# Reshaping a nanobody against a Moraxella HMA domain

The target was an HMA (heavy-metal-associated) domain-containing protein from Moraxella, possibly just one domain of it. The nanobody's site covered part of a helix, the loop after it, neighboring strand and loop residues, and the N-terminus.

Target sequence: MSVKTLVFGIDGMTCNACVNGVTKAIMAVDGVVSCEVSLDDALATVGFDDELTNELALKQAVADAGYEVD

Starting nanobody (VHH): QVKLQESGGGLVQPGGSLRLSCASSVPGISFYFEGWYRQAPGKQRELVAGIYRGGTTTYADSVKGRFTISRDDAKNTVFLQMNSLTTEDTAVYYCNAVEFDDDSVDFYWGQGTQVTVSS

All structures and outcomes here were predicted rather than measured, and real binding may differ.

At the start, the nanobody's CDR3 loop lay along the target helix around K24, M27 and A28, while CDR2 met target residues D30 to V32, M1, D49 and L52. Each candidate was built from the best design so far, the current lead, and compared with it. Substitutions always refer to the nanobody.

## 1. V105I

V105 in CDR3 rested against T23 and K24 of the target helix, and isoleucine lengthened it by one carbon. The candidate scored level with the starting design, which remained the lead. I105 touched the same residues, so the extra carbon apparently found nothing useful to cover.

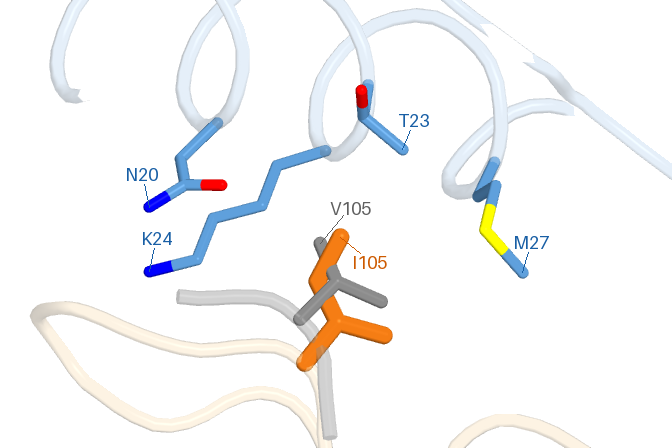
V105I near target N20, T23, K24 and M27, with the old side chain in gray, the new one in orange and target residues in blue. Here and below, any dashes link polar atoms that lie close in one sampled model; the text follows the consensus of the predictions, so the two can differ.

## 2. T58Y

T58 in CDR2, which touched target M1 and hydrogen-bonded to target D49, became tyrosine. The modelled interaction got much weaker, and the substitution was dropped. The nanobody could not be placed reliably, perhaps because an aromatic ring was too bulky for the space beside the target's N-terminus.

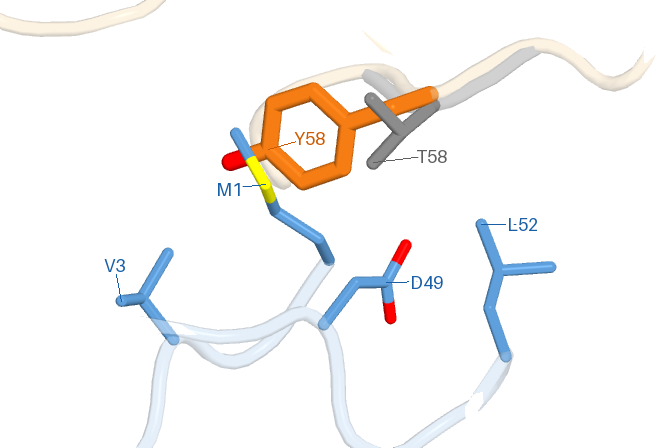
T58Y laid onto the earlier design's pose, with target M1, V3, D49 and L52.

## 3. F100V and D102G

Two CDR3 residues shrank together. F100, which lay against target K24, M27 and A28, became valine, and D102, whose backbone hydrogen-bonded to target K24, became glycine. The pair came out behind in the prediction and was discarded. No dependable binding pose emerged. Lost packing or a more flexible loop could each have contributed.

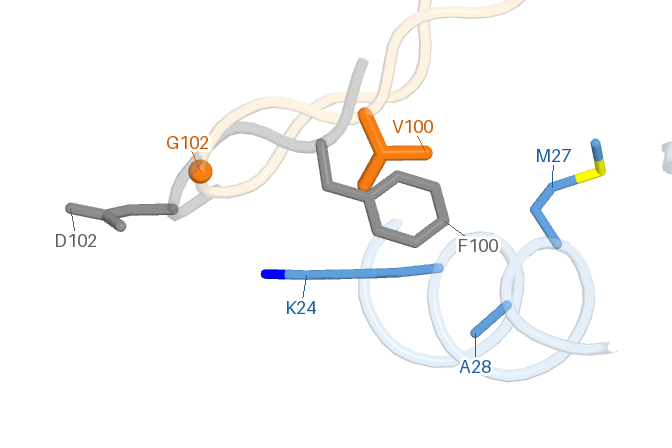
F100V and D102G beside target K24, M27 and A28.

## 4. T56I

T56 in CDR2 hydrogen-bonded to target D30 and leaned on target L52. Replacing it with isoleucine left predicted affinity about the same, so threonine stayed. I56 packed against both residues without the hydrogen bond, and the added nonpolar contact may have offset that loss.

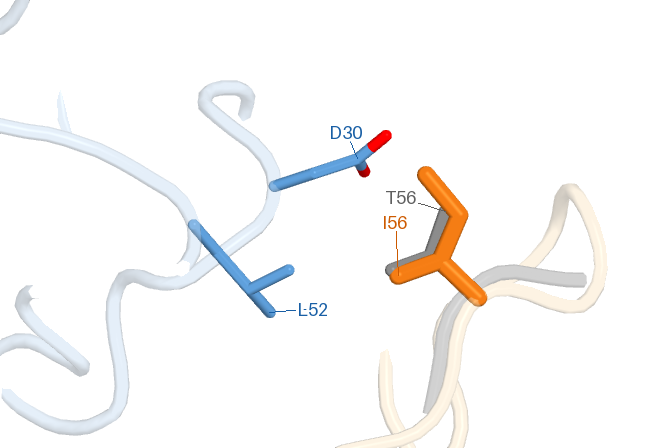
T56I with target D30 and L52.

## 5. G54S and F107Y

G54 in CDR2, which had no lasting contact with the target, became serine, while F107 in CDR3, resting on target M27, became tyrosine. This candidate scored above the starting design and became the current lead.

S54 formed a hydrogen bond to target D30, and Y107 kept the contact with M27. A hydroxyl is a good donor for a carboxylate, which made serine the likelier contributor, although this pair alone could not establish that.

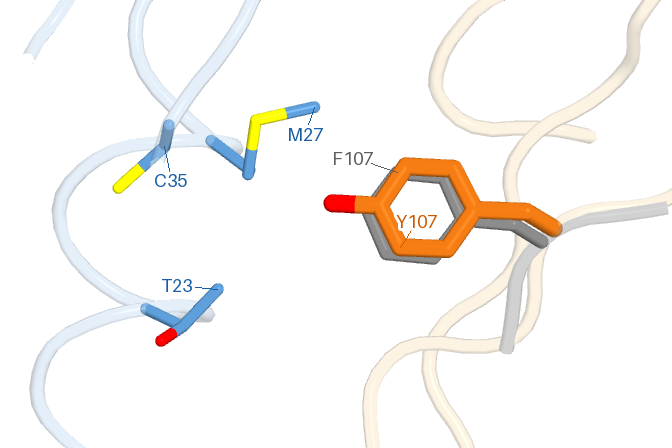
F107Y near target T23, M27 and C35.

## 6. Y52G

Y52 in CDR2 lay across target D30, G31 and V32 and hydrogen-bonded to the backbone of G31 and V32. Cutting it to glycine was expected to reduce affinity sharply, and the lead was kept. The prediction gave no trustworthy pose. Removing the side chain probably cost both the packing and the bonds that positioned CDR2 on the target loop.

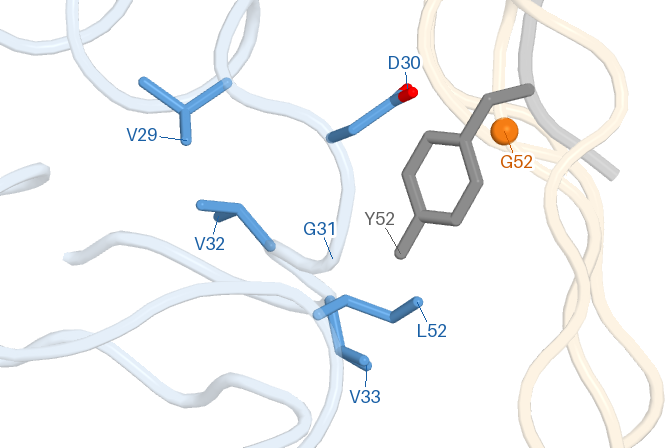
Y52G with target V29, D30, G31, V32, V33 and L52.

## 7. Y52L and F100D

Leucine replaced Y52, the partner of the target's D30 to V32 stretch, and aspartate replaced F100, which covered target K24, M27 and A28. The candidate fell far below the current lead and was rejected. Its placement on the target was uncertain. Leucine's side chain cannot hydrogen-bond, and aspartate is poorly suited to methionine and alanine neighbors, so either change might have been costly.

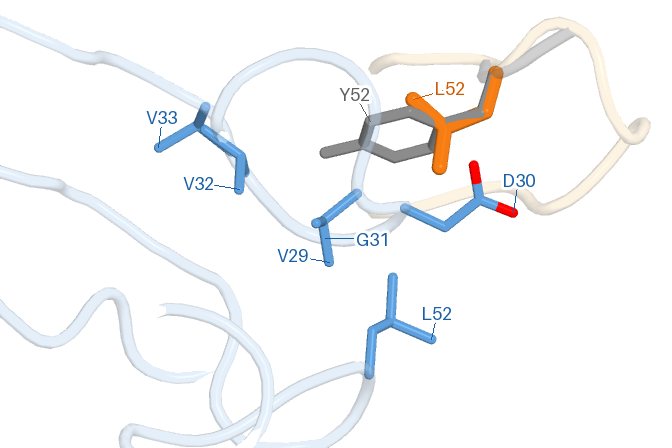
Y52L laid onto the earlier design's pose, beside target V29 to V33 and L52.

## 8. Y52D and T58S

Within CDR2, Y52, bonded to the backbone of target G31 and V32, became aspartate, and T58, bonded to target D49, became serine. The modelled interaction got weaker, and neither substitution was kept.

The nanobody shifted on the target. D52 found no consistent partner, while S58 touched target V3 and V33. Nanobody Y32 reached target M27, and nanobody F33 reached target V33 and S34. However, nanobody L47 left target V33, and S54 and T56 lost their bonds to target D30. Repulsion between the new aspartate and D30 may have encouraged the move.

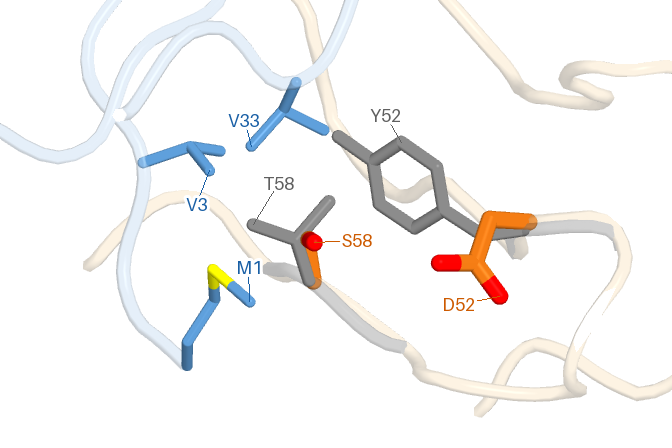
Y52D and T58S, with the old binder laid onto the new pose, near target M1, V3 and V33.

## 9. Y107F

Y107 in CDR3, in contact with target M27, reverted to phenylalanine. The prediction was essentially unchanged, and the lead retained tyrosine. F107 only grazed M27. Because this candidate differed from the start by G54S alone, it pointed to the serine as the source of the gain in candidate 5.

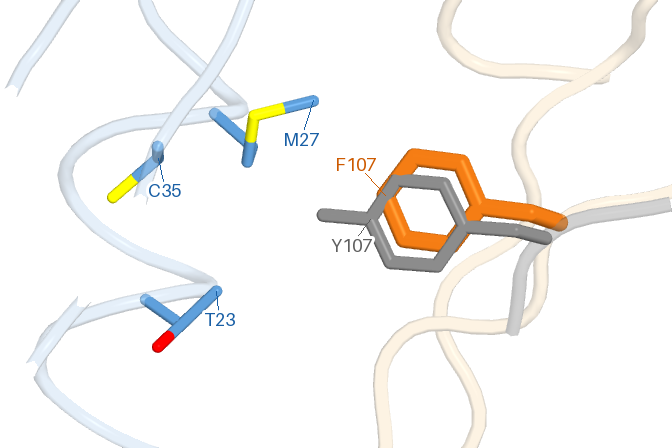
Y107F beside target T23, M27 and C35.

## 10. Y52S and S54R

Serine replaced Y52, which packed against and hydrogen-bonded to the target loop, and arginine replaced S54, which bonded to target D30. The pair came out far behind in the prediction and was dropped. No reliable pose was found. Arginine can pair with aspartate, but any such attraction evidently failed to rescue the candidate. Given candidate 6, losing tyrosine could have been enough to explain the fall.

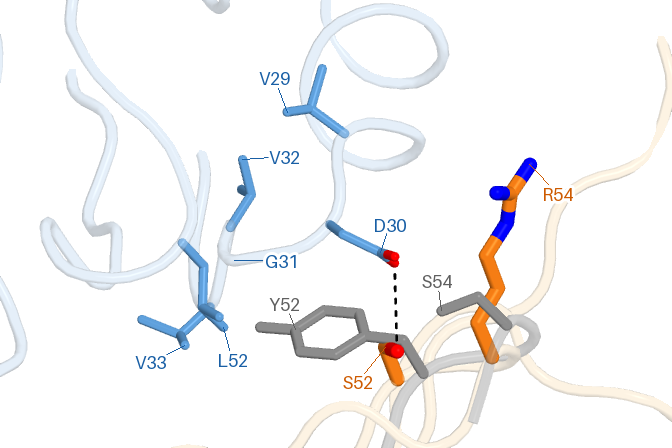
Y52S and S54R with target V29 to V33 and L52.

## 11. Y32Q

Nanobody Y32 in CDR1 had touched target A28 at the start but held no stable contact in the current lead. Changing it to glutamine was expected to enhance affinity greatly, and this candidate became the lead, carrying G54S and F107Y with it.

Q32 hydrogen-bonded to the backbone of target M27. Carbonyls near the end of a helix often lack partners within it, and a slim, flexible side chain with an amide donor probably reached this one more easily than tyrosine could.

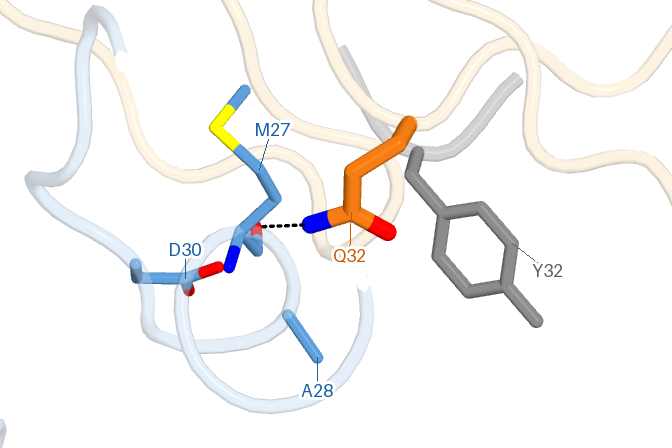
Y32Q near target M27, A28 and D30.

## 12. F100V

F100, spanning K24, M27 and A28 on the target helix, became valine, this time with no accompanying change. The candidate scored far below the current lead, so phenylalanine stayed.

V100 still touched K24 and M27 but no longer reached A28. Nanobody D101 lost its backbone bond to target K24, although D102 gained a salt bridge to that lysine. The broad ring likely covered the helix and supported CDR3 in a way that a new charge pair could not replace.

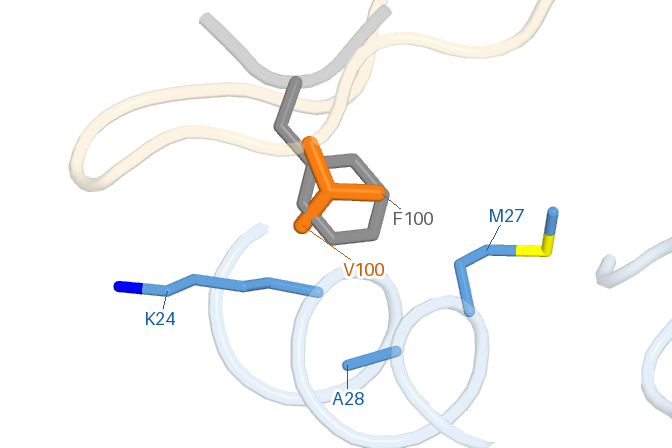
F100V against target K24, M27 and A28.

## 13. Y107I

Y107, by now only brushing target M27 and C35, was exchanged for isoleucine. The modelled interaction was about as strong as before, and the lead did not change. I107 made no persistent contact, suggesting that this CDR3 position contributed little.

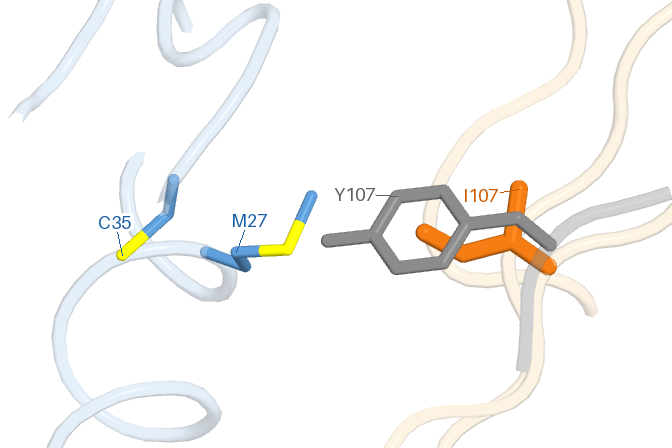
Y107I with target M27 and C35.

## 14. T58I

T58 in CDR2, hydrogen-bonded to target D49, became isoleucine. The candidate came out ahead in the prediction and took over as the current lead.

I58 gave up the bond and settled against target M1 and L52. Elsewhere, nanobody Y107 regained its packing with target M27, while nanobody D61 no longer packed against M1 or sat near the like-charged target E51. A medium-sized hydrophobic side chain seemed to suit this spot better than threonine or the bulkier tyrosine, and reduced repulsion may have helped.

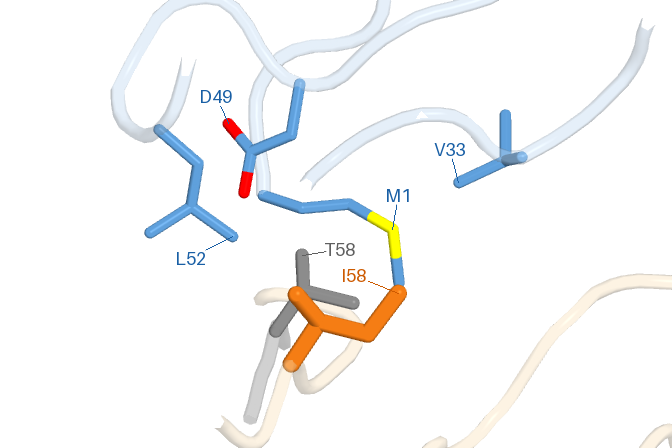
T58I among target M1, V33, D49 and L52.

## 15. V98I and F100I

In CDR3, V98 touched target M27, and F100 touched target K24, M27 and A28. Both became isoleucine. Together they were expected to reduce affinity and were not carried forward.

Each isoleucine kept its predecessor's partners, but the surroundings changed. Nanobody Q32 traded its bond to the target M27 backbone for bonds to the A28 backbone and D30, and also packed against A28. Nanobody T56 lost its bond to D30, and Y107 its packing with M27. A branched side chain may have been a poor stand-in for the flat ring, though the two substitutions could not be separated.

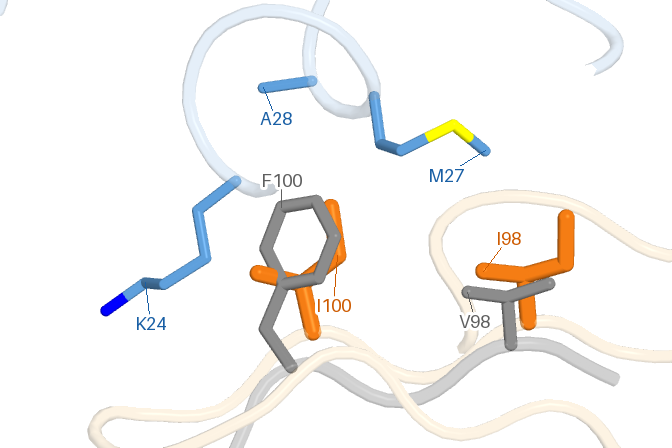
V98I and F100I beside target K24, M27 and A28.

## 16. T56L

Leucine replaced T56, which bonded to target D30 and touched target L52. The candidate scored below the current lead and was set aside.

L56 packed against both residues without a hydrogen bond, and nanobody Y107 lost its packing with target M27. Isoleucine had given up the same bond at no evident cost, so that loss alone did not explain the result. Branching close to the backbone, shared by threonine and isoleucine, may have mattered, as may the intervening changes to the lead.

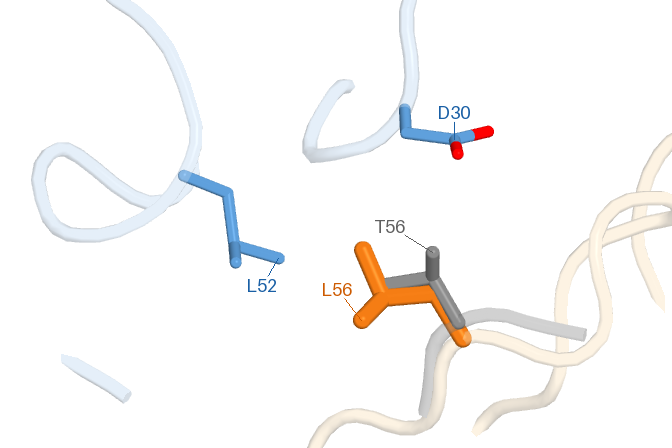
T56L near target D30 and L52.

## 17. Y52W and F100S

Y52, lying on target D30 and G31 and bonded to the G31 and V32 backbone, grew to tryptophan. F100, on target K24, M27 and A28, shrank to serine. The modelled interaction got far weaker, and the lead stood.

W52 spread over target D30 to V33 and L52 but kept only the bond to V32, while S100 scarcely reached target K24. Nanobody D101 and D102 lost their backbone bonds to K24, and K64 lost its salt bridge to target E51. New contacts did not compensate: nanobody F33 met target V33, D102 formed a salt bridge with K24, and Y107 bonded to the target C35 backbone. Losing the F100 ring was a plausible cause, leaving tryptophan's own effect unknown.

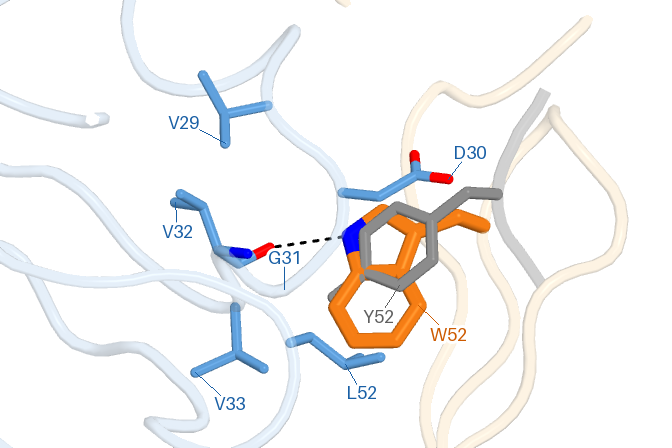
Y52W with target V29 to V33 and L52.

## 18. Y52L

Y52, with its packing against target D30 and G31 and its bonds to the G31 and V32 backbone, became leucine as a lone substitution. The candidate came out far behind in the prediction and was rejected. It had no well-defined pose. Hydrophobic bulk alone appeared insufficient here, probably because the exposed target backbone favored tyrosine's combination of a flat ring and a hydroxyl.

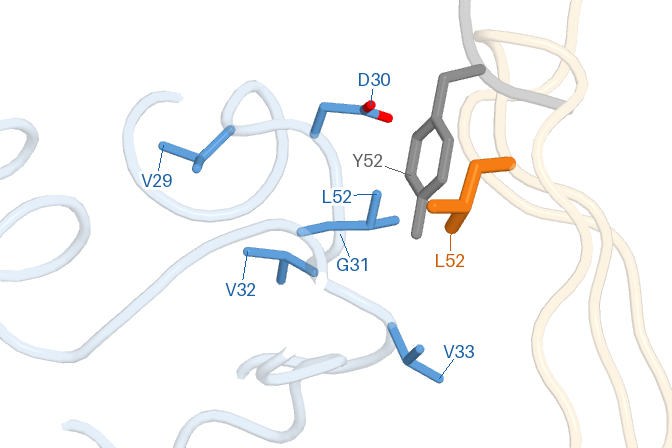
Y52L beside target V29 to V33 and L52.

## The resulting design

Candidate 14 was the best overall. It carried Y32Q, G54S, T58I and F107Y, scored far above the starting design and had a confidently predicted interface.

Final sequence: QVKLQESGGGLVQPGGSLRLSCASSVPGISFQFEGWYRQAPGKQRELVAGIYRSGTTIYADSVKGRFTISRDDAKNTVFLQMNSLTTEDTAVYYCNAVEFDDDSVDYYWGQGTQVTVSS

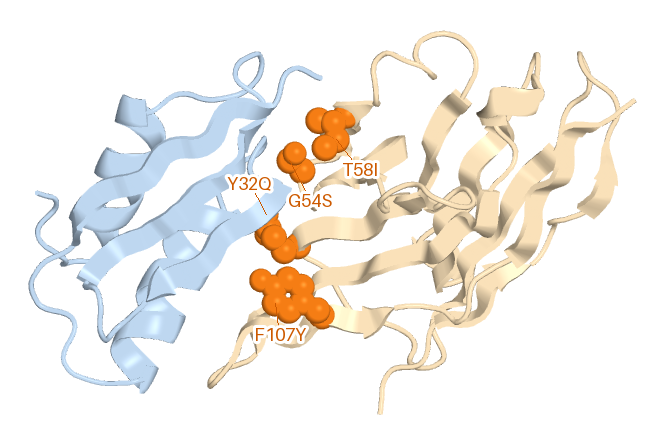
The whole final complex, with the target in pale blue, the nanobody in pale orange and side chains that differ from the start as orange spheres.

## What the predictions favored

The predictions favored two aromatic anchors on the nanobody: Y52, bonded to the backbone of target G31 and V32, and F100, covering target K24, M27 and A28. Every candidate that replaced either one fell behind.

Around these anchors, they favored glutamine at nanobody position 32 to reach the target M27 backbone, serine at 54 to bond with target D30, and isoleucine at 58 to pack against target M1 and L52. Threonine suited position 56, where isoleucine was also tolerated. Positions 105 and 107 were indifferent to the substitutions tried.

The changes to avoid, by these predictions, were smaller nonaromatic side chains at 52 or 100, tyrosine at 58 and leucine at 56. New contacts elsewhere never made up for a lost anchor, so the favored binder kept both rings and added modestly sized side chains matched to the target groups nearby.